The target is a bacterial DNA breaking-rejoining protein, possibly just one domain of it.

Target sequence: MTRLFLSLVAALLAANTVLADDIRTERVRFHKGASSATVEGRIRGYESVDYLLGAREGQLMNVSMATDNRSNYFNVIAPGKTNEAMFIGSISGNQFEGTLPASGDYKIRVYLMRNAARRDEAAKYRLEMIVN

Starting nanobody, numbered sequentially like the target: QVQLVETGGGLVQPGGSLRLSCAASGFDLDDYNMGWARQVPGKGLEWVSYILDIDAYQYQDSVKGRFTISRDNAKSTVYLQMNSLKPEDTAVYYCATVGPRLFGTPGPDSWGQGTQVTVSS

Predicted starting complex, target first:
């Protein structure tokens, strides 16, 4: 009974881990001497992509996204944060400008809002990132 | 008919704690970003915290480390745990739904009647 219960819990955790594995991570690299990059991507359902962008405290970051799905947004997550965002696109829109509070890897997380994700909607997007 | 009802306010000494609750009805809490805003005496309405349907959250700088936003979708309820309260936290606190399609700037789409929090010796 107890070991069977623990096995069921482990299976549920493994299922949650599989859902978390839908998060792709892509490093953003600027061409030598450039201060901007543009990427095109697509996501479906509960998929998300973390774009890693190295930057320094005090730099000005601009991020914008064009998308074919009204429920497709991005968040900006500072180095050392997991769930706390410094910018939430589904509240503020698909345009961010801010002075960076820390040096390190910033995550630009592209996602669909839960209602669209539950409907298995898809989004094609173009993401422009600028660090000065 | 969307309804948001805030409870849990009251009078508390500096350094004390309160937990605010926001009971939501008339919509699926899962589908909305939620937030807390406050009306500080002599000032306008200011945001306090946001929470997305997926665990992402954000806090105003003045409350970071002291306040925690959470949601329980099964109970259709949003919470604000307020610790280490200061006199400047005195305000009427409102729960709200927040949507980007209505604003060039953040703001509530729907809100409740509010709950008073008073931090005084």
């Amino acid at each position: 009974m107890t070991r069977l219960f623990l096995s069921l819990v482990a299976a549920l955790l493994a299922a949650n881990t599989v859902l978390a594995d839908d998060i792709r991570t892509e490093r953003v690299r600027f061409h030598k001497g450039a201060s901007s990059a543009t990427v095109e991507g697509r996501i479906r359902g509960y998929e998300s992509v973390d774009y890693l962008l190295g930057a320094r405290e005090g730099q000005l970051m601009n991020v914008s996204m064009a998308t074919d799905n009204r429920s497709n947004y991005f968040n900006v997550i500072a180095p050392g944060k997991t769930n706390e965002a410094m910018f939430i696109g589904s509240i503020s829109g698909n345009q961010f400008e801010g002075t960076l509070p820390a040096s390190g890897d910033y995550k630009i997380r592209v996602y669909l809002m839960r209602n669209a994700a539950r409907r298995d909607e898809a989004a094609k997007y173009r993401l422009e990132m600028i660090v000065n | 008919q969307v309804q948001l009802v805030e409870t849990g306010g009251g009078l508390v000494q500096p350094g004390g704690s309160l937990r605010l609750s926001c009971a939501a009805s008339g919509f699926d809490l899962d589908d909305y970003n939620m937030g807390w805003a406050r009306q500080v005496p002599g000032k306008g309405l200011e945001w306090v915290s946001y929470i997305l349907d997926i665990d992402a959250y954000q806090y105003q700088d003045s409350v970071k480390g002291r306040f925690t936003i959470s949601r329980d979708n099964a109970k259709s309820t949003v919470y604000l745990q307020m610790n280490s309260l200061k006199p400047e936290d005195t305000a009427v606190y409102y729960c709200a739904t927040v949507g980007p399609r209505l604003f060039g700037t953040p703001g509530p789409d729907s809100w409740g009647q509010g709950t008073q929090v008073t931090v005084s010796s």

All structures and changes in binding described here are predicted, not measured.

The first candidate combines D53->V and A56->V in the binder's CDR2, and is strongly disfavored by the calculation. D53 lies against target R114, while A56 grazes target N75 and N83. No reliable pose emerges, so it is only an inference that losing an acid beside arginine, or adding branched bulk, is responsible.

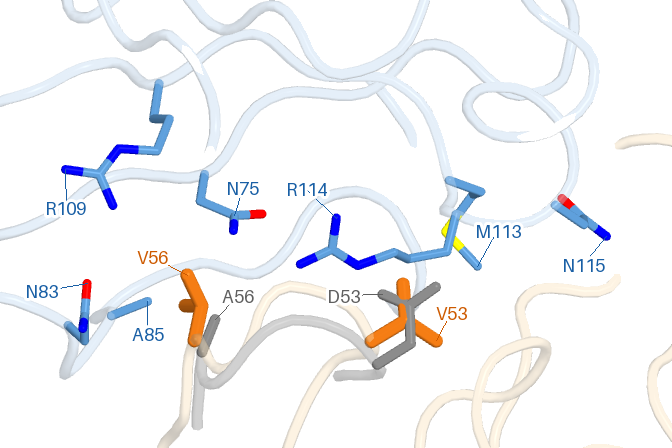
D53->V and A56->V near target N75, N83 and R114, with old side chains gray, new ones orange and target residues blue. In every panel, a dashed line is a polar contact in that particular model; the text follows the consensus of the predictions, so the two can differ.

D53->L with I54->F gives a large predicted loss. I54 has no steady contact to give up, and the new complex is too uncertain to read. Again, a hydrocarbon replaces the acid beside target R114.

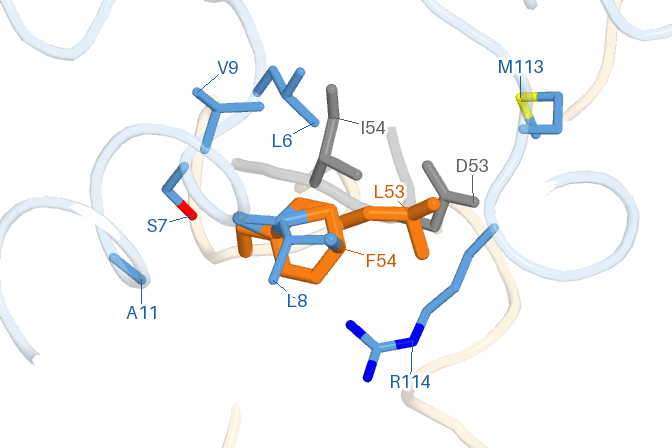
D53->L and I54->F, with target M113, R114 and residues around L8.

Y50->G in CDR2, together with G104->Y and P106->S in CDR3, scores far below the starting design. Y50 and P106 both rest on target I91, whereas G104 has no regular partner. Removing both rings plausibly uncovers that hydrophobic side chain, though no dependable pose shows it.

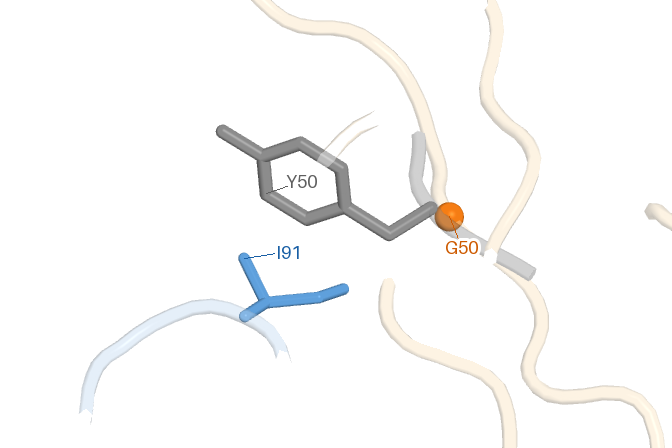
Y50->G beside target I91.

D30->E in CDR1 and L102->S in CDR3 come out ahead in the prediction, and this becomes the current lead. D30 only skims target R114 and R118, but glutamate, one carbon longer, forms a salt bridge with R118. S102 lightly touches target I91, where leucine had no steady contact. Binder D53 also picks up target M113, and binder I54 replaces L52 against target Y111. The salt bridge is an attractive explanation, but it is not tested alone.

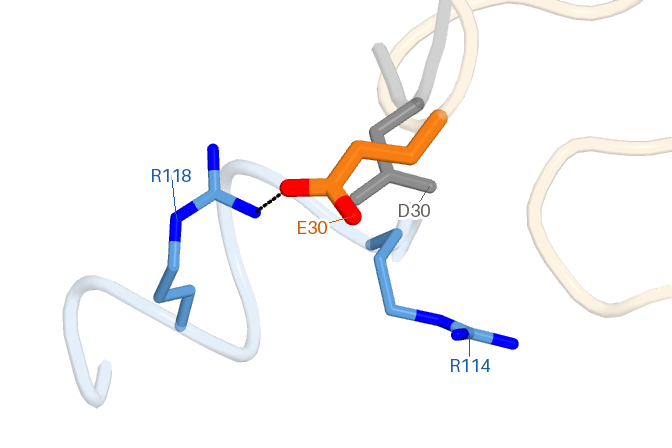
D30->E with target R114 and R118.

Y50->S, S102->A and G104->R are predicted to be damaging. Serine hardly reaches target I91, which the tyrosine covered, and positions 102 and 104 lose faint contacts with target I91 and S92. Binder L52 settles against I91, apparently without making up for the ring.

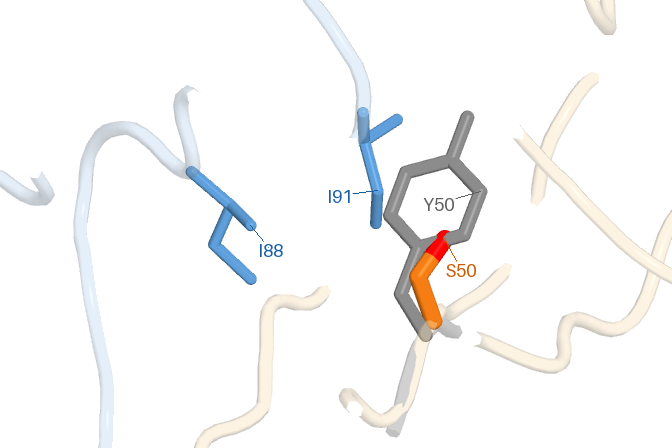
Y50->S with target I88 and I91.

Pairing N33->L in CDR1 with L52->Y in CDR2 falls far behind in the prediction, with no trustworthy pose. N33 hydrogen-bonds to target S90, including its backbone, which a leucine side chain cannot do. Tyrosine may also crowd the spot where L52 meets target I88.

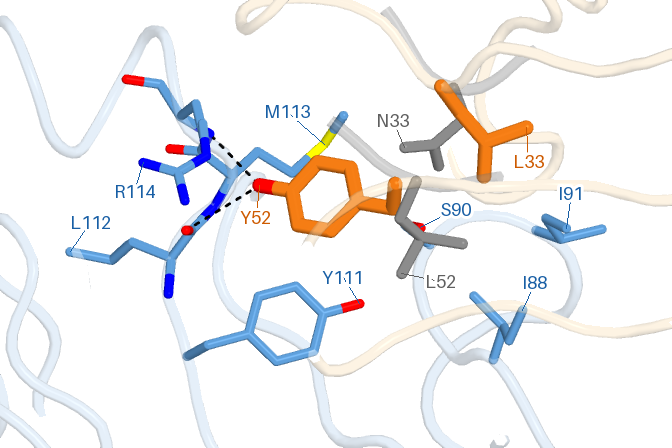
N33->L and L52->Y near target I88, S90, I91 and Y111.

D55->L plus A56->V in CDR2 scores well below the current lead. Both original residues brush target N83, and A56 also N75. Such light contacts explain little, and the new pose is unresolved, although larger hydrophobic groups may suit these polar neighbors poorly.

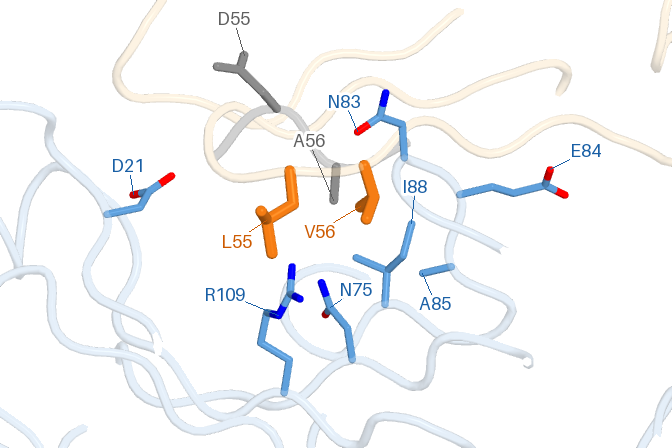
D55->L and A56->V near target N75, N83 and E84.

For D31->Y in CDR1 and Y59->K in CDR2, the predicted loss is large. D31 sits against target N115 and pairs with R118, while Y59 only grazes target E84. No convincing complex forms, but neutral tyrosine cannot preserve the salt bridge, making it the likelier culprit.

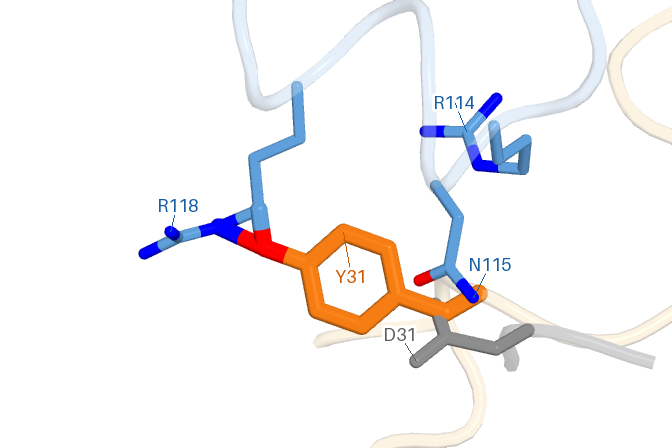
D31->Y with target R114, N115 and R118.

The combination of D55->T, P100->K and S102->G is disfavored by the calculation. Threonine keeps the light touch on target N83, and glycine loses the one on I91. In CDR3, P100 lies against target Y73 and M113 and hydrogen-bonds to Y73 through its backbone, whereas lysine merely skims Y73, S90, I91 and G93. Binder D53 loses M113 as well. Rigid proline may hold this loop in a better-fitting shape.

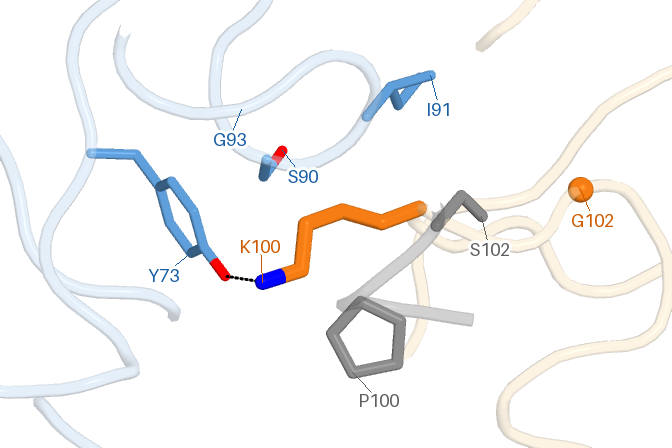
P100->K and S102->G with target Y73, S90, I91 and G93, the old binder laid onto the new pose.

N33->E with R101->S in CDR3 is predicted to be very damaging, and cannot be placed reliably. R101 has only a marginal contact with target S90. N33 hydrogen-bonds to that residue, and glutamate, longer and lacking the amide donor, probably cannot reproduce the arrangement.

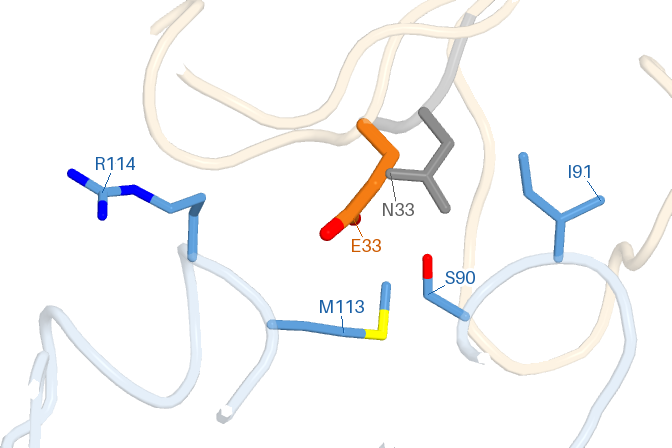
N33->E near target S90 and I91.

Y57->F in CDR2 and R101->L come out behind in the prediction. Phenylalanine keeps tyrosine's backbone hydrogen bonds to target N83 and A85 and its packing against N83 and E84. Leucine adds packing on target I91, S92 and G93, so the contacts do not account for the loss.

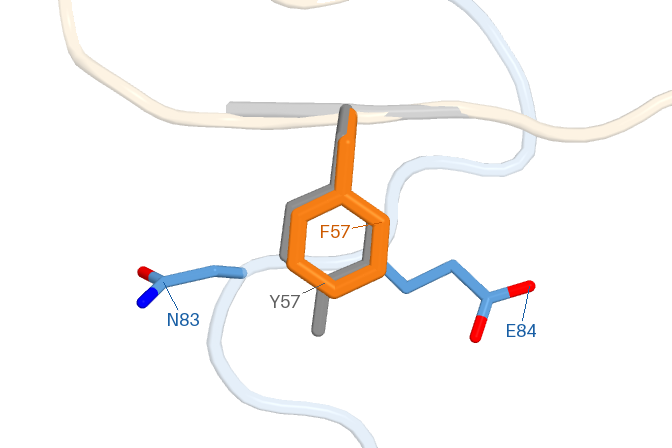
Y57->F with target N83 and E84.

Together, E30->W, Y57->K and G99->T score far below the current lead. Tryptophan leans on target R114 but gives up the R118 salt bridge. Lysine retains the backbone bonds at 57 without the ring's packing, and T99 in CDR3 loses glycine's slight contact with target I91. Binder K64 also loses a salt bridge to target E84, and binder R71 approaches the like-charged target R114. New packing by binder L52 and R101 seemingly cannot offset all this.

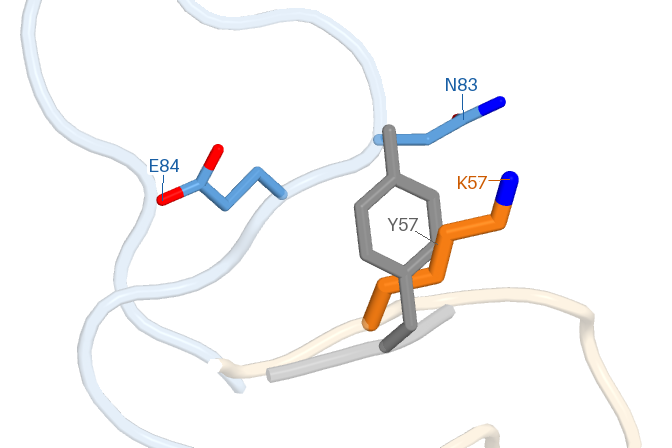
Y57->K with target N83 and E84.

Y57->F returns with P108->K in CDR3, for a large predicted gain, and both are carried into the current lead. The contacts offer no reason: position 57 behaves as before, and neither residue at 108 steadily touches the target. Since Y57->F also appears in a losing candidate, an indirect effect of K108 on the loop is plausible but unproven.

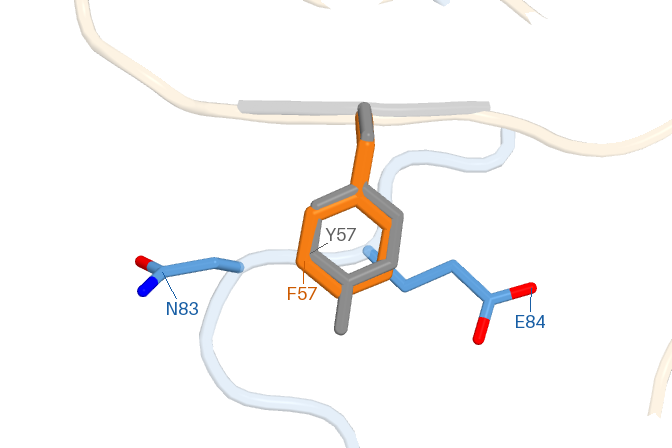
Y57->F beside target N83 and E84.

D53->E and R101->W are heavily disfavored by the calculation. Glutamate preserves aspartate's packing against target M113 and R114 and its hydrogen bond to the R114 backbone. Tryptophan skims target R70, Y73 and M113, where arginine had no steady partner, and binder N33 gains contact with I91. Nothing obvious is lost, though the longer acid may fit with some strain.

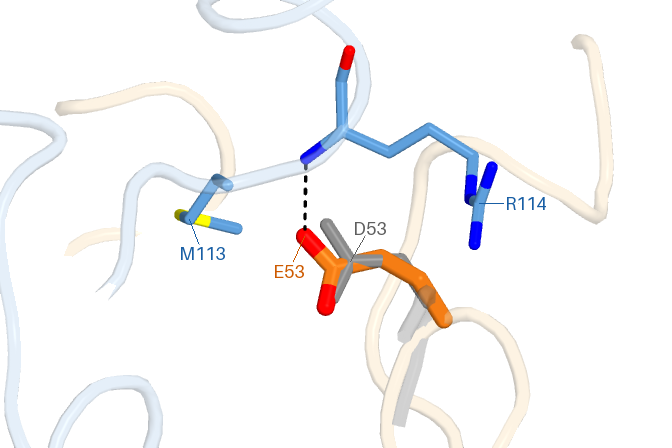
D53->E with target M113 and R114.

D53->E and R101->W, now joined by D109->N in CDR3, also land far behind in the prediction. E53 keeps its contacts and adds a hydrogen bond from its own backbone to target R114, while positions 101 and 109 make no lasting contact. The interface again leaves the loss unexplained.

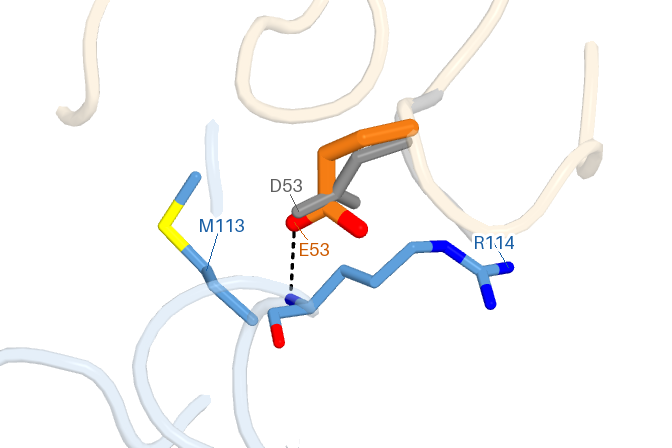
D53->E beside target M113 and R114.

L52->V, I54->V and Y59->W, all in CDR2, bring a large predicted loss and no credible pose. The valines shorten side chains that rest on target I88 (L52) and on Y111 and R114 (I54), while tryptophan adds bulk near target E84. Their effects cannot be separated.

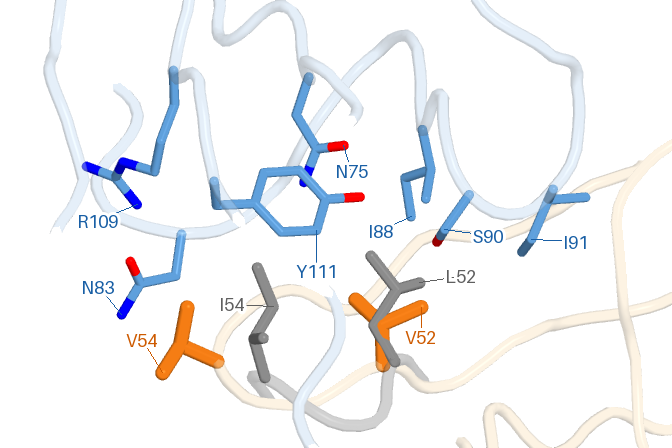
L52->V and I54->V near target I88, I91 and Y111.

L29->F in CDR1, L52->A and R101->W are predicted to be advantageous, and all three enter the current lead. Position 29 stays off the target. Alanine largely releases target I88, but binder A56 now packs there, and binder N33 meets I91. This time W101 lies against target R70 and M113, whose long side chains suit a broad aromatic ring. Tryptophan is therefore acceptable in this setting, which casts suspicion on D53->E in the earlier pairings.

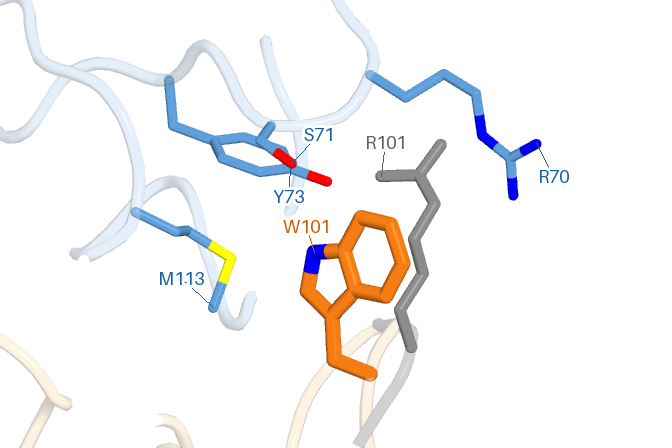
R101->W with target R70, S71, Y73 and M113.

A52->M, I54->E and F57->Y score below the current lead. Methionine reaches target I88 and Y111, and tyrosine matches phenylalanine's contacts. However, E54 abandons isoleucine's packing against target M113 and R114, binder D53 loses M113, and binder A56 loses I88. A charged residue at 54 probably suits this surface less well, even beside an arginine.

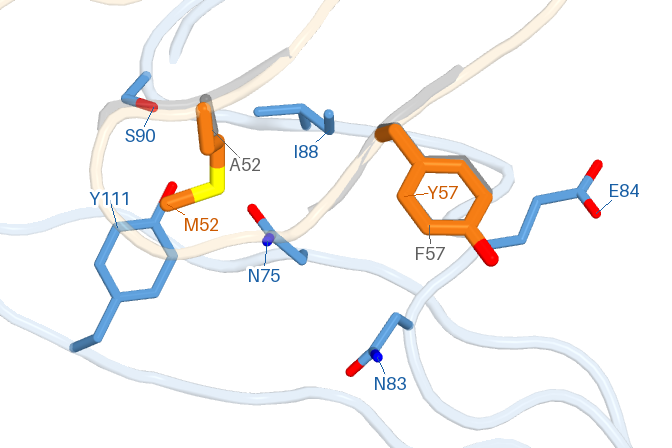
A52->M and F57->Y with target N83, E84, I88 and Y111.

The best design overall carries L29->F, D30->E, L52->A, Y57->F, R101->W, L102->S and P108->K. It scores far above the start, and its interface is predicted with confidence.

Final sequence: QVQLVETGGGLVQPGGSLRLSCAASGFDFEDYNMGWARQVPGKGLEWVSYIADIDAFQYQDSVKGRFTISRDNAKSTVYLQMNSLKPEDTAVYYCATVGPWSFGTPGKDSWGQGTQVTVSS

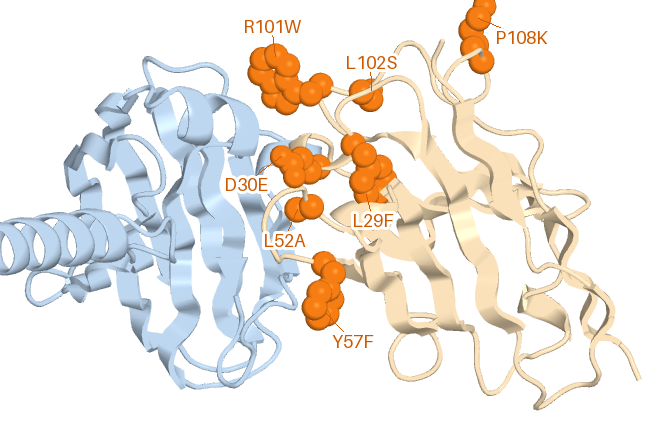
The whole final complex, target pale blue and binder pale orange, with side chains that differ from the start as orange spheres.

For this target, the predictions favor acids at binder positions 30 and 31 facing target R118, with glutamate supplying the reach at 30. They favor aspartate at 53 and hydrophobic isoleucine at 54 against target M113 and R114, and asparagine at 33 to hydrogen-bond with target S90. Target I91 is covered by binder Y50, V98 and P100. An aromatic ring at 57 rests on target N83 and E84, while its backbone bonds to N83 and A85 and binder Q58 bonds to the backbone of target M86. Small residues at 52 and 56 work near target I88, and tryptophan at 101 can cover target R70 and M113.

The calculations argue against removing the CDR1 acids, replacing N33, D53 or P100, shrinking Y50, enlarging A56, or putting a charge at 54 or 57. Because every candidate changes several residues, these preferences are inferences, and extra contacts alone do not guarantee a predicted gain.